# Side-chain substitutions in a minibinder against a sulfurtransferase

The target was a rhodanese-related sulfurtransferase from Anaerosporobacter.

Target sequence: MTFYGIKYNRMVGDIMCFETISAKALNTYMQSSSYILIDLRDYADYRRGHIPTARSIPYDDLMNNINQLDKGKKYILYCDRGSMSMLMSKELCTLGYSVINIYGGIHAYRGVLER

Starting binder sequence: MSKREFLKEFKILDKEIIEILRQQERAIEDMVRELRENGDPDLEEAEDYLEEFKEDSEEYKELMEENIEELEAEL

This is the structural model for those sequences.
């Protein structure tokens, strides 16, 4: 969402190549474009409950196989509290992927979870 | 990567984002000031946008402080 060219729920800077958004903004982003949501937590945590539509790709698996993602797609990443997803977002964006981080991770998410 | 190296890199990114938040807040404040000086009918909407931005920025900082505290406890 923008107002006079300033993104309302987007945090960007001069040298930052990825956005970071609140968990409450997620639905707006998912409705505005075709984003692929990735859960970076361990698979066991994913199975106990994840954000609807999320794919399970644990952090270490993705870090060891970064090229498995499609540069023509847009991704939103989350983890438990946002630290792993922020570091992964930086790594992926420096390689040319379109990525968005959810700050606060699933810990800050207040919607229903999927199993 | 070690837990100490991970935390160090995360803190660097967090600091960069906090600076970006500061820059964006100033830009929004400047826009509000201009709209006020011109008697622009969009002033109230811009003031609401600034307040929401400040609230979101504070939430970001609080969540990152908690994240950092948890990571430090694991060292």
């Amino acid at each position: 969402m923008t107002f006079y060219g300033i993104k309302y729920n987007r945090m960007v800077g001069d040298i930052m190549c990825f956005e970071t958004i609140s968990a409450k903004a997620l639905n707006t982003y998912m409705q505005s474009s075709s984003y692929i949501l990735i859960d970076l937590r361990d698979y066991a945590d994913y199975r106990r409950g994840h954000i609807p539509t999320a794919r399970s790709i644990p952090y270490d698996d993705l870090m060891n196989n970064i090229n498995q993602l499609d540069k023509g797609k847009k991704y939103i990443l989350y983890c438990d509290r946002g630290s792993m997803s922020m570091l992964m977002s930086k790594e992926l964006c420096t390689l040319g992927y379109s990525v968005i981080n959810i700050y606060g991770g699933i810990h800050a998410y207040r919607g229903v979870l999927e199993r | 990567m070690s837990k100490r190296e991970f935390l160090k890199e995360f803190k660097i990114l967090d600091k960069e984002i906090i600076e970006i938040l500061r820059q964006q807040e100033r830009a929004i404040e400047d826009m509000v000031r201009e709209l006020r000086e011109n008697g622009d009918p969009d002033l109230e909407e811009a003031e609401d946008y600034l307040e929401e931005f400040k609230e979101d920025s504070e939430e970001y900082k609080e969540l990152m402080e908690e994240n950092i505290e948890e990571l430090e406890a694991e060292l």

All structures and effects on binding were computed rather than measured.

## Trial 1: I17D, Y49A, D56I

The starting binder served as the first template, the design that each variant had to beat. Its Ile17 touched target Thr20 and Met86, its Tyr49 hydrogen-bonded to the target backbone from Ile6 to Tyr8, and its Asp56 formed a salt bridge with target Lys24.

On this prediction, the substitutions would make binding much weaker. No reliable complex emerged. Placing a charge against the target's nonpolar Met86 may have been costly, although that effect was not isolated.

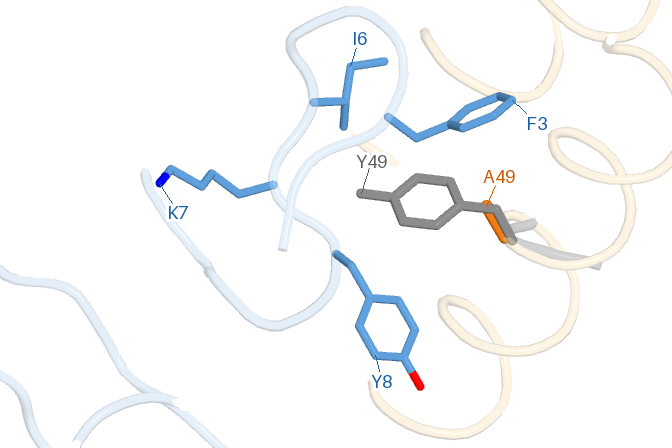
Y49A laid onto the template's pose, with the old side chain gray, the new one orange, and target Phe3, Ile6, Lys7 and Tyr8 blue. Throughout, dashed lines are the polar contacts of just the one model drawn; the text follows the consensus of the predictions, so the two can differ.

## Trial 2: E45L, L63F

In the binder's second helix, Glu45 lay against target Phe3, and Leu63 against target Tyr103, Gly104 and Ala108.

With E45L and L63F, predicted binding fell far below the template's. Both new side chains kept the same partners, so the contacts did not explain the loss.

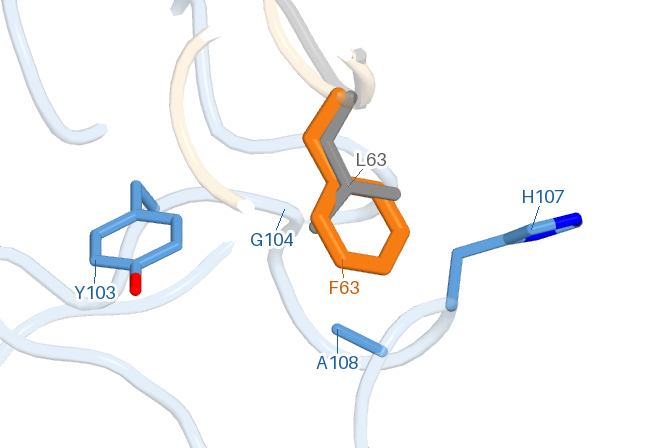
L63F beside target Tyr103, Gly104, His107 and Ala108.

## Trial 3: L13V, L71V

Two binder leucines were shortened. Leu13 had touched target Met16, Met86, Leu87 and Lys90, while Leu71 had only grazed target Ser83.

The variant was predicted to lose much of its affinity. Val13 no longer reached target Met16, and Val71 made no lasting contact. Reduced packing or valine's lower helix propensity may have contributed, but neither substitution could be blamed alone.

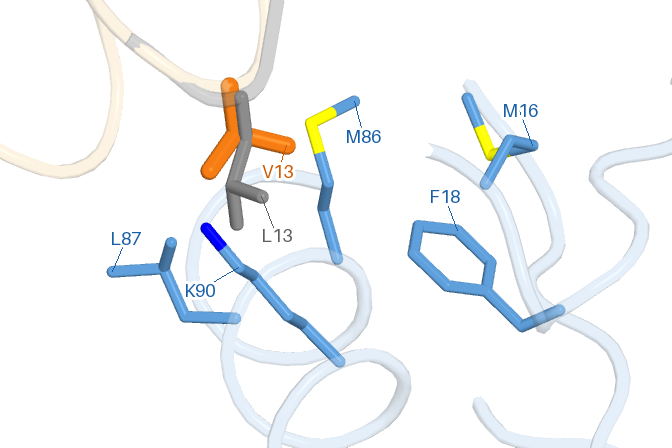
L13V among target Met16, Met86, Leu87 and Lys90.

## Trial 4: F10M, I17P

In the binder's first helix, Phe10 and Ile17 both met target Met86, with Phe10 also touching target Ser83 and Ile17 target Thr20.

On this prediction, the pair would weaken binding greatly. The binder could not be placed with confidence. Proline lacks the amide hydrogen that a helix uses, so Pro17 plausibly distorted the binding face.

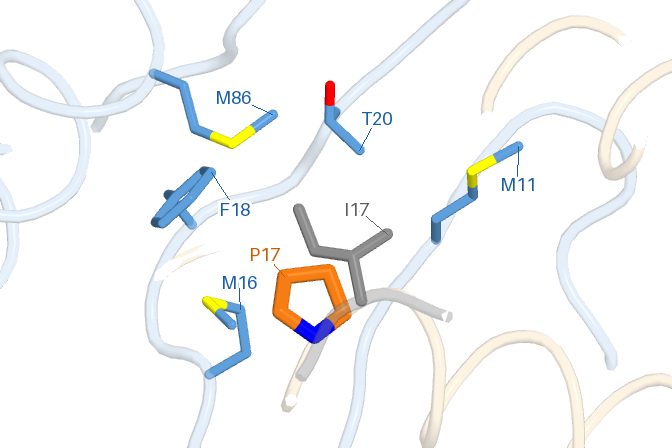
I17P laid onto the template's pose, near target Met16, Phe18, Thr20 and Met86.

## Trial 5: E45G, N67G

Glycine replaced binder Glu45, which had touched target Phe3, and binder Asn67, which had hydrogen-bonded to the backbone of target Arg81.

With both glycines, modelled binding was far down against the template. No dependable pose was found. Losing both side chains probably removed useful contacts and may also have loosened the second helix.

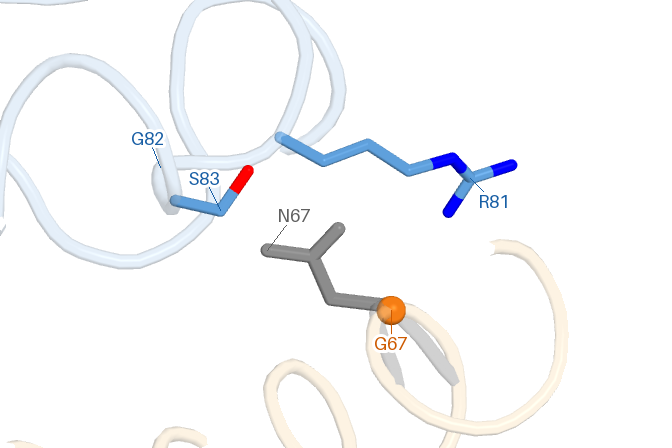
N67G laid onto the template's pose, beside target Arg81, Gly82 and Ser83.

## Trial 6: M31L, E45A, D56E, M64A

The template's Met31 and Glu45 rested on target Phe3, its Asp56 paired with target Lys24, and its Met64 touched target Tyr103.

This variant was expected to lose affinity heavily, and its placement was uncertain. The alanines might have left the target's aromatic rings less covered, but the four effects could not be separated.

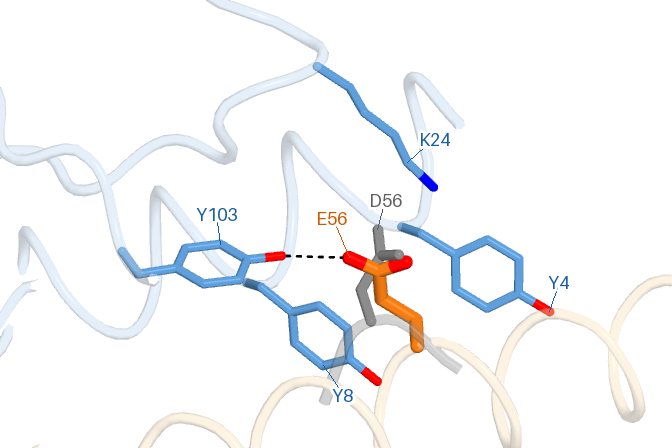
D56E with target Tyr4, Tyr8, Lys24 and Tyr103.

## Trial 7: I20S, E52Q, Y60N

Binder Ile20 contacted target Val12 and Met16, binder Glu52 met target Tyr8, and binder Tyr60 spanned target Met86 and Tyr103.

On this prediction, the substitutions would make binding far weaker. No convincing arrangement of the chains resulted. Loss of the Tyr60 ring, a broad surface suited to methionine and aromatic neighbors, was one plausible cause.

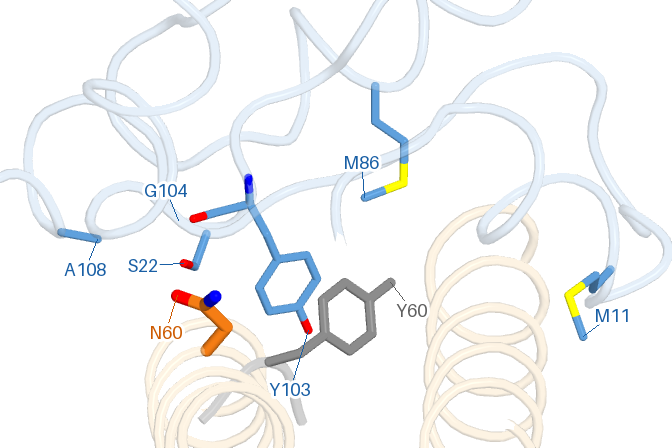
Y60N near target Met86, Tyr103 and Gly104.

## Trial 8: E45M, E52L, D56K

Three acidic binder residues were replaced. Glu45, Glu52 and Asp56 had contacted target Phe3, Tyr8 and Lys24, respectively.

With these substitutions, predicted binding dropped sharply from the template's. The new contacts could not be established. Charge reversal at position 56 may have turned attraction to target Lys24 into repulsion.

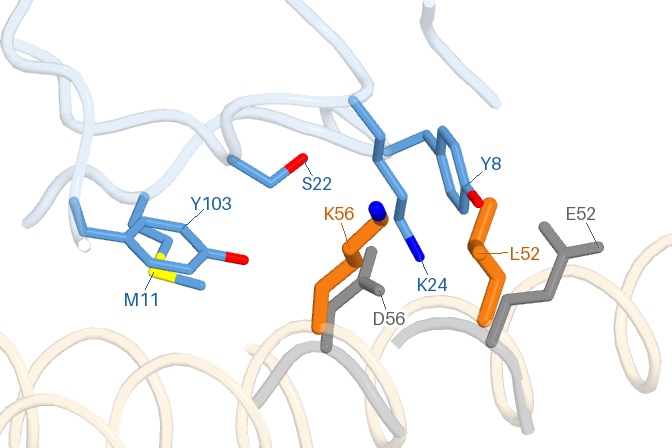
D56K and E52L laid onto the template's pose, near target Tyr8, Lys24 and Tyr103.

## Trial 9: I28T, E45D, Y49E, Y60P

Binder Ile28, Glu45 and Tyr49 engaged the target's N-terminal stretch between Phe3 and Tyr8, while binder Tyr60 lay on target Met86 and Tyr103.

The variant was predicted to lose affinity. The binder shifted, its Thr28, Asp45 and Glu49 made no persistent contacts, and its Pro60 retained only target Tyr103. New contacts from the first helix apparently did not offset the lost packing and possible helix distortion.

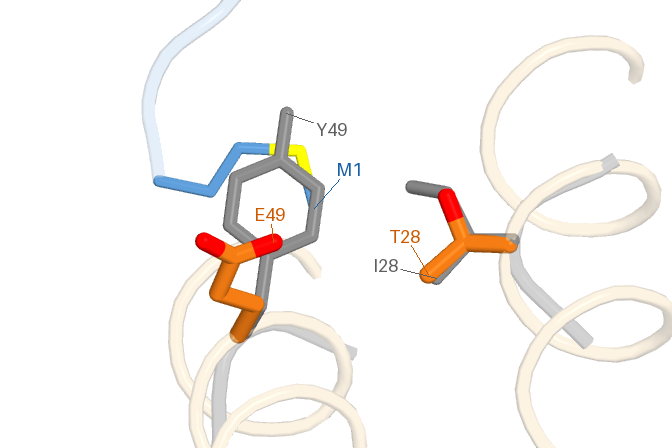
Y49E and I28T with target Met1, the old binder laid onto the new pose.

## Trial 10: I20D, Q24K, E70R

The template's Ile20 touched target Val12 and Met16, and its Gln24 brushed target Met11 and Val12. Its Glu70 formed a salt bridge with target Arg81 but lay near target Asp80.

With these substitutions, predicted binding rose, and the variant became the template. Binder Asp20 hydrogen-bonded to the backbone of target Ile15, and binder Lys24 paired with target Asp14. These polar bonds to a target loop may have outweighed lost packing on target Phe3 and the like charges now adjacent: Asp20 near target Asp14, and Arg70 near target Arg81.

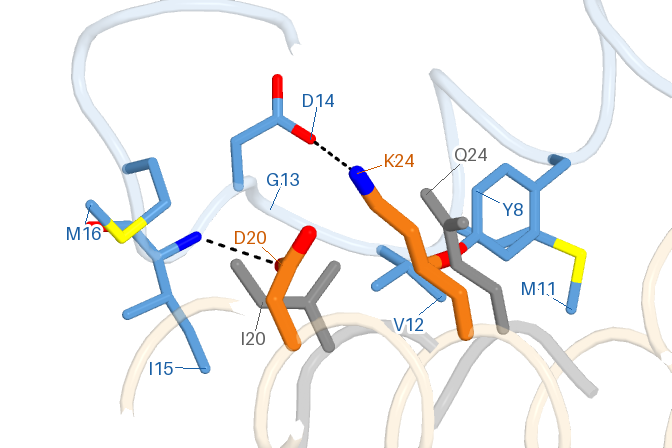
I20D and Q24K beside target Val12, Asp14, Ile15 and Met16.

## Trial 11: D20N, Y60S, M64A

Binder Asp20 held the backbone of target Ile15. Binder Tyr60 covered target Met86 and Tyr103, which binder Met64 only skimmed.

On this prediction, the three substitutions would make binding much weaker. Asn20 kept the backbone bond and added a hydrogen bond to target Asp14, while Ser60 and Ala64 both contacted target Tyr103. However, binder positions 10 and 60 lost target Met86, and binder Phe6 lost target Ser83 and Met84. Extra hydrogen bonds seemingly could not replace this packing.

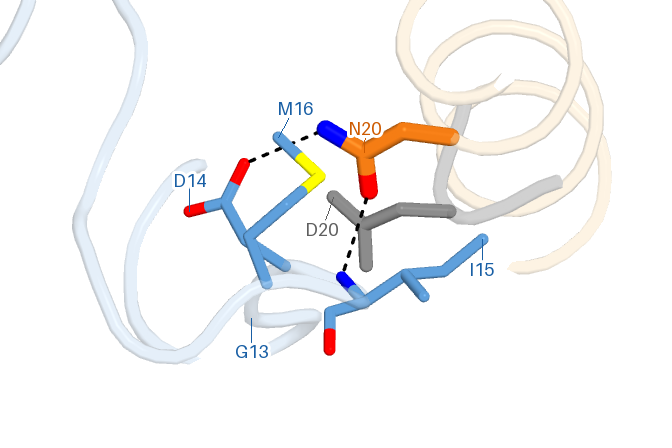
D20N beside target Gly13, Asp14, Ile15 and Met16.

## Trial 12: E16V, L35F, Y60F

Binder Glu16 touched target Met16, binder Leu35 scarcely reached target Tyr4, and binder Tyr60 met target Met86 and Tyr103.

The variant was expected to lose affinity. Val16 added target Ile15, Phe35 reached target Phe3 and Tyr4, and Phe60 kept the tyrosine's partners. Binder Asp20, however, lost its backbone bond to target Ile15, and the first helix lost some packing on target Phe18 and Leu87. Those contacts may have been worth more than the new ones.

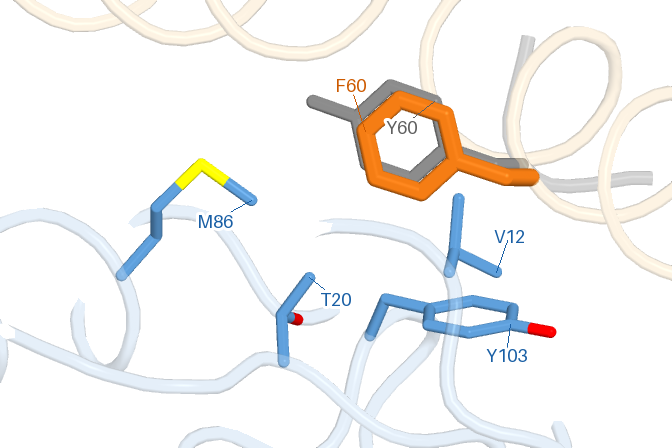
Y60F with target Val12, Thr20, Met86 and Tyr103.

## Trial 13: Q23Y, N67E

Binder Gln23 rested on target Ile15, and binder Asn67 hydrogen-bonded to the backbone of target Arg81.

On this prediction, Q23Y and N67E would make binding stronger, and both entered the template. Tyr23 stayed on target Ile15, perhaps covering it better. Glu67 gave up the backbone bond but remained against target Arg81 and hydrogen-bonded to target Ser83. A hydroxyl donor and a nearby positive charge plausibly suited its carboxylate, although either substitution could have supplied the gain.

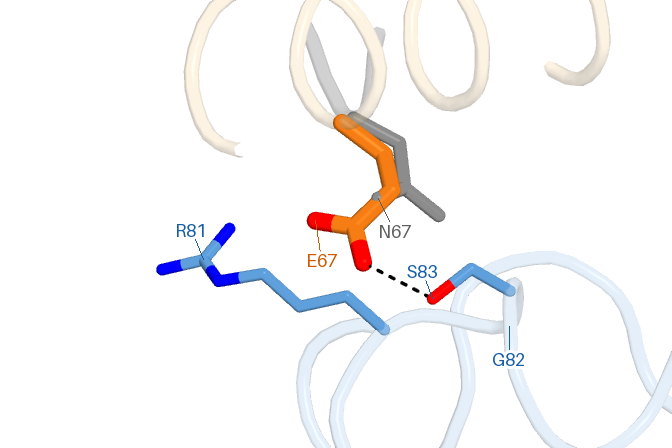
N67E beside target Arg81, Gly82 and Ser83.

## Trial 14: Y49F, Y60Q, E62V, R70N

The template's Tyr49 touched target Gly5 and Tyr8, its Tyr60 target Met86 and Tyr103, and its Arg70 target Arg81. Its Glu62 had no regular partner.

With these substitutions, computed binding was down against the template. Phe49 added target Tyr4 and Val62 remained unengaged, but Gln60 lost target Met86 and Asn70 hardly reached target Arg81. Thinner packing at positions 60 and 70 was a possible cause.

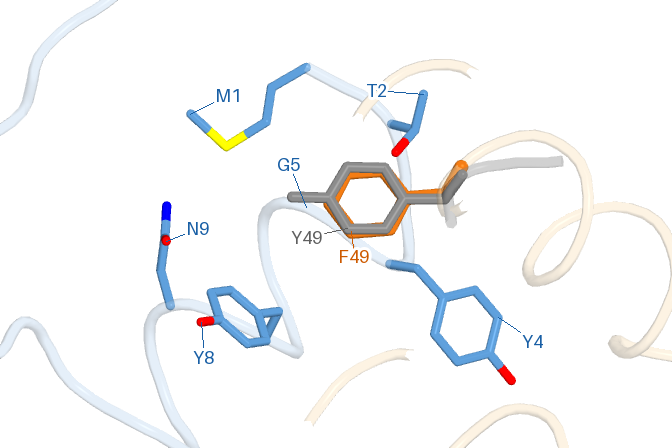
Y49F near target Tyr4, Gly5 and Tyr8.

## Trial 15: F10V, L13V, D14N, D56E

Binder Phe10 and Leu13 together covered target Ser83, Met86, Leu87 and Lys90. Binder Asp14 grazed target Met86, and binder Asp56 made a salt bridge with target Lys24 and a backbone hydrogen bond with target Tyr103.

The variant was predicted to gain affinity and became the template. Val10 lost target Met86, Val13 kept the leucine's partners, and Glu56 retained only the backbone bond. Binder Asn14 and Met64 now lay against target Met86, and binder Glu16 paired with target Lys90. Smaller side chains and a neutral residue at position 14 may have let the helices settle differently. L13V and D56E had both appeared in unfavorable combinations, so their effects either depended on context or had been masked.

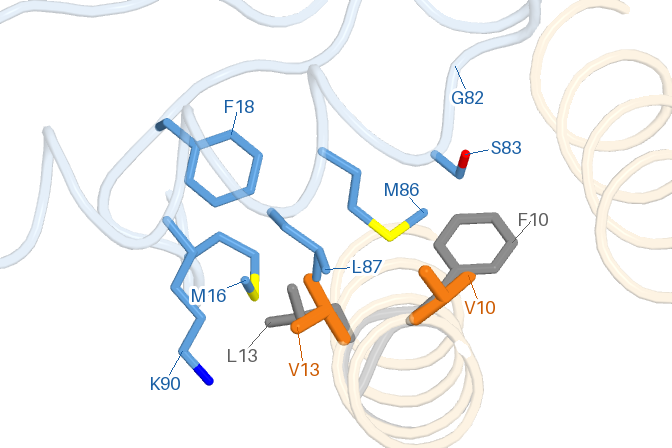
L13V and F10V facing target Ser83, Met86, Leu87 and Lys90.

## Trial 16: N14W, A27L, D40N

Binder Asn14 touched target Met86, binder Ala27 touched target Val12, and Asp40 in the binder's loop made no lasting contact.

On this prediction, the substitutions would leave binding about the same, so the template was retained. Trp14 and Leu27 kept the same partners, and Asn40 found none. Gains and losses of packing elsewhere may have cancelled.

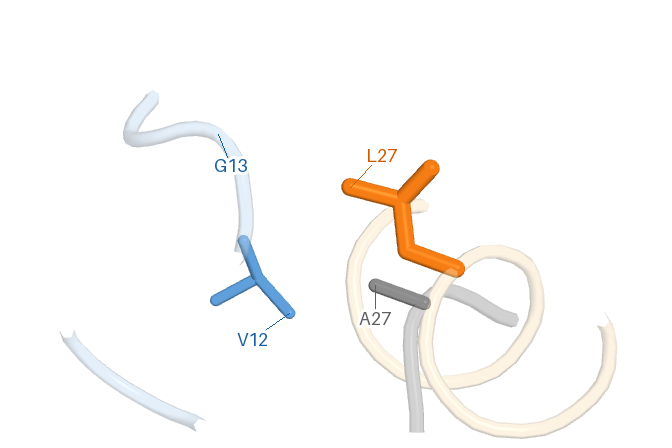
A27L beside target Val12 and Gly13.

## Trial 17: F6I, V10S, K24P, A46S

Binder Phe6 and Val10 lay against target Ser83 and Leu87, with Phe6 also reaching target Met84. Binder Lys24 paired with target Asp14, and binder Ala46 brushed target Tyr8.

With these substitutions, predicted binding fell far below the template's. No trustworthy complex was obtained. Reduced nonpolar packing, removal of the salt bridge and a proline within the first helix could each have contributed.

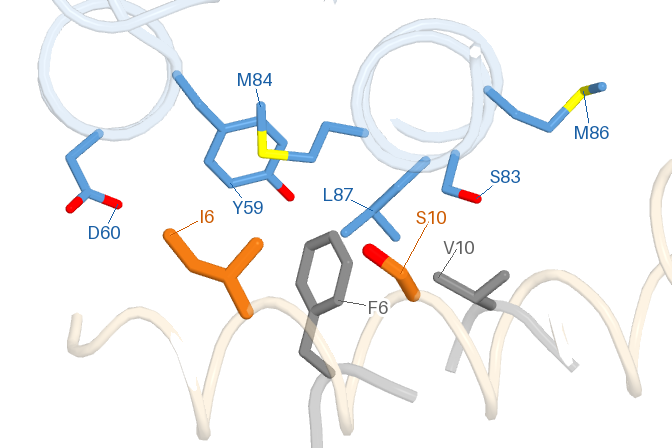
F6I and V10S near target Tyr59, Ser83, Met84 and Leu87.

## Trial 18: V10F, D20S, E56D

Binder Val10 touched target Ser83 and Leu87, while binder Asp20 and Glu56 hydrogen-bonded with target Ile15 and Tyr103, respectively.

The variant was expected to keep roughly the template's affinity and was not carried forward. Phe10 exchanged target Leu87 for Met86, Ser20 hydrogen-bonded to target Asp14 instead of Ile15, and Asp56 regained its salt bridge with target Lys24. Packing lost by binder Val13 and Met64 may have balanced any benefit.

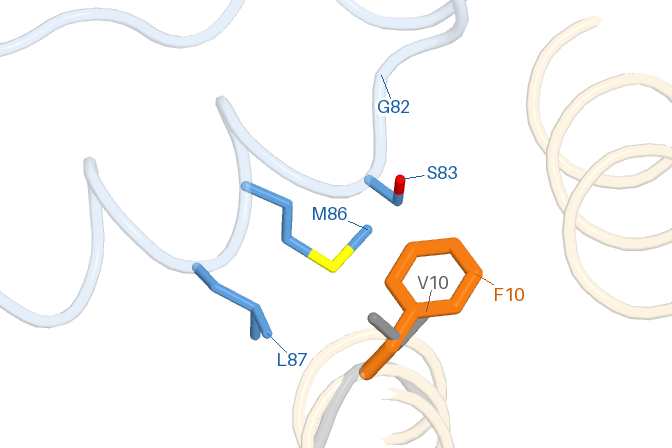
V10F beside target Gly82, Ser83, Met86 and Leu87.

## The final design

The best design came from trial 15 and was predicted to bind far better than the start. It carried F10V, L13V, D14N, I20D, Q23Y, Q24K, D56E, N67E and E70R.

Final binder sequence: MSKREFLKEVKIVNKEIIEDLRYKERAIEDMVRELRENGDPDLEEAEDYLEEFKEESEEYKELMEEEIERLEAEL

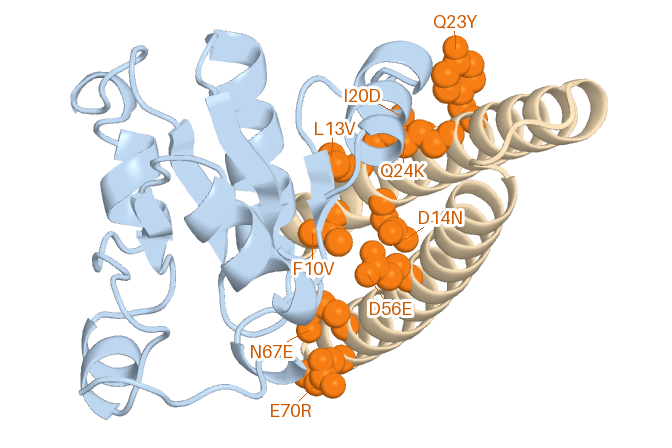
The final complex, with the target pale blue, the binder pale orange and the side chains that differ from the start as orange spheres.

## What the predictions favored

Because substitutions always came in groups, preferences at single positions remained inferences. The predictions favored nonpolar cover for the target helix from Ser83 to Lys90, supplied by binder Phe6, Val10, Val13, Ile17 and Met64, with binder Glu16 pairing with target Lys90. Position 10 accepted valine or phenylalanine, and position 14 asparagine or tryptophan.

The target's loops favored a mixture of polar bonds and packing. At target Asp14 and Ile15, this meant a small hydrogen-bonding residue at binder position 20, tyrosine at 23 and lysine at 24. Around target Tyr103, it meant an acidic residue at binder position 56, tyrosine at 60 and leucine at 63. Target Arg81 and Ser83 suited glutamate at binder position 67.

The predictions disfavored variants that put proline or glycine in the helices, removed the negative charge at position 56, or replaced binder Ile17, Glu45, Tyr49 or Tyr60, although the contacts did little to explain the Glu45 results. Variants that mainly added hydrophobic bulk brought no predicted gain.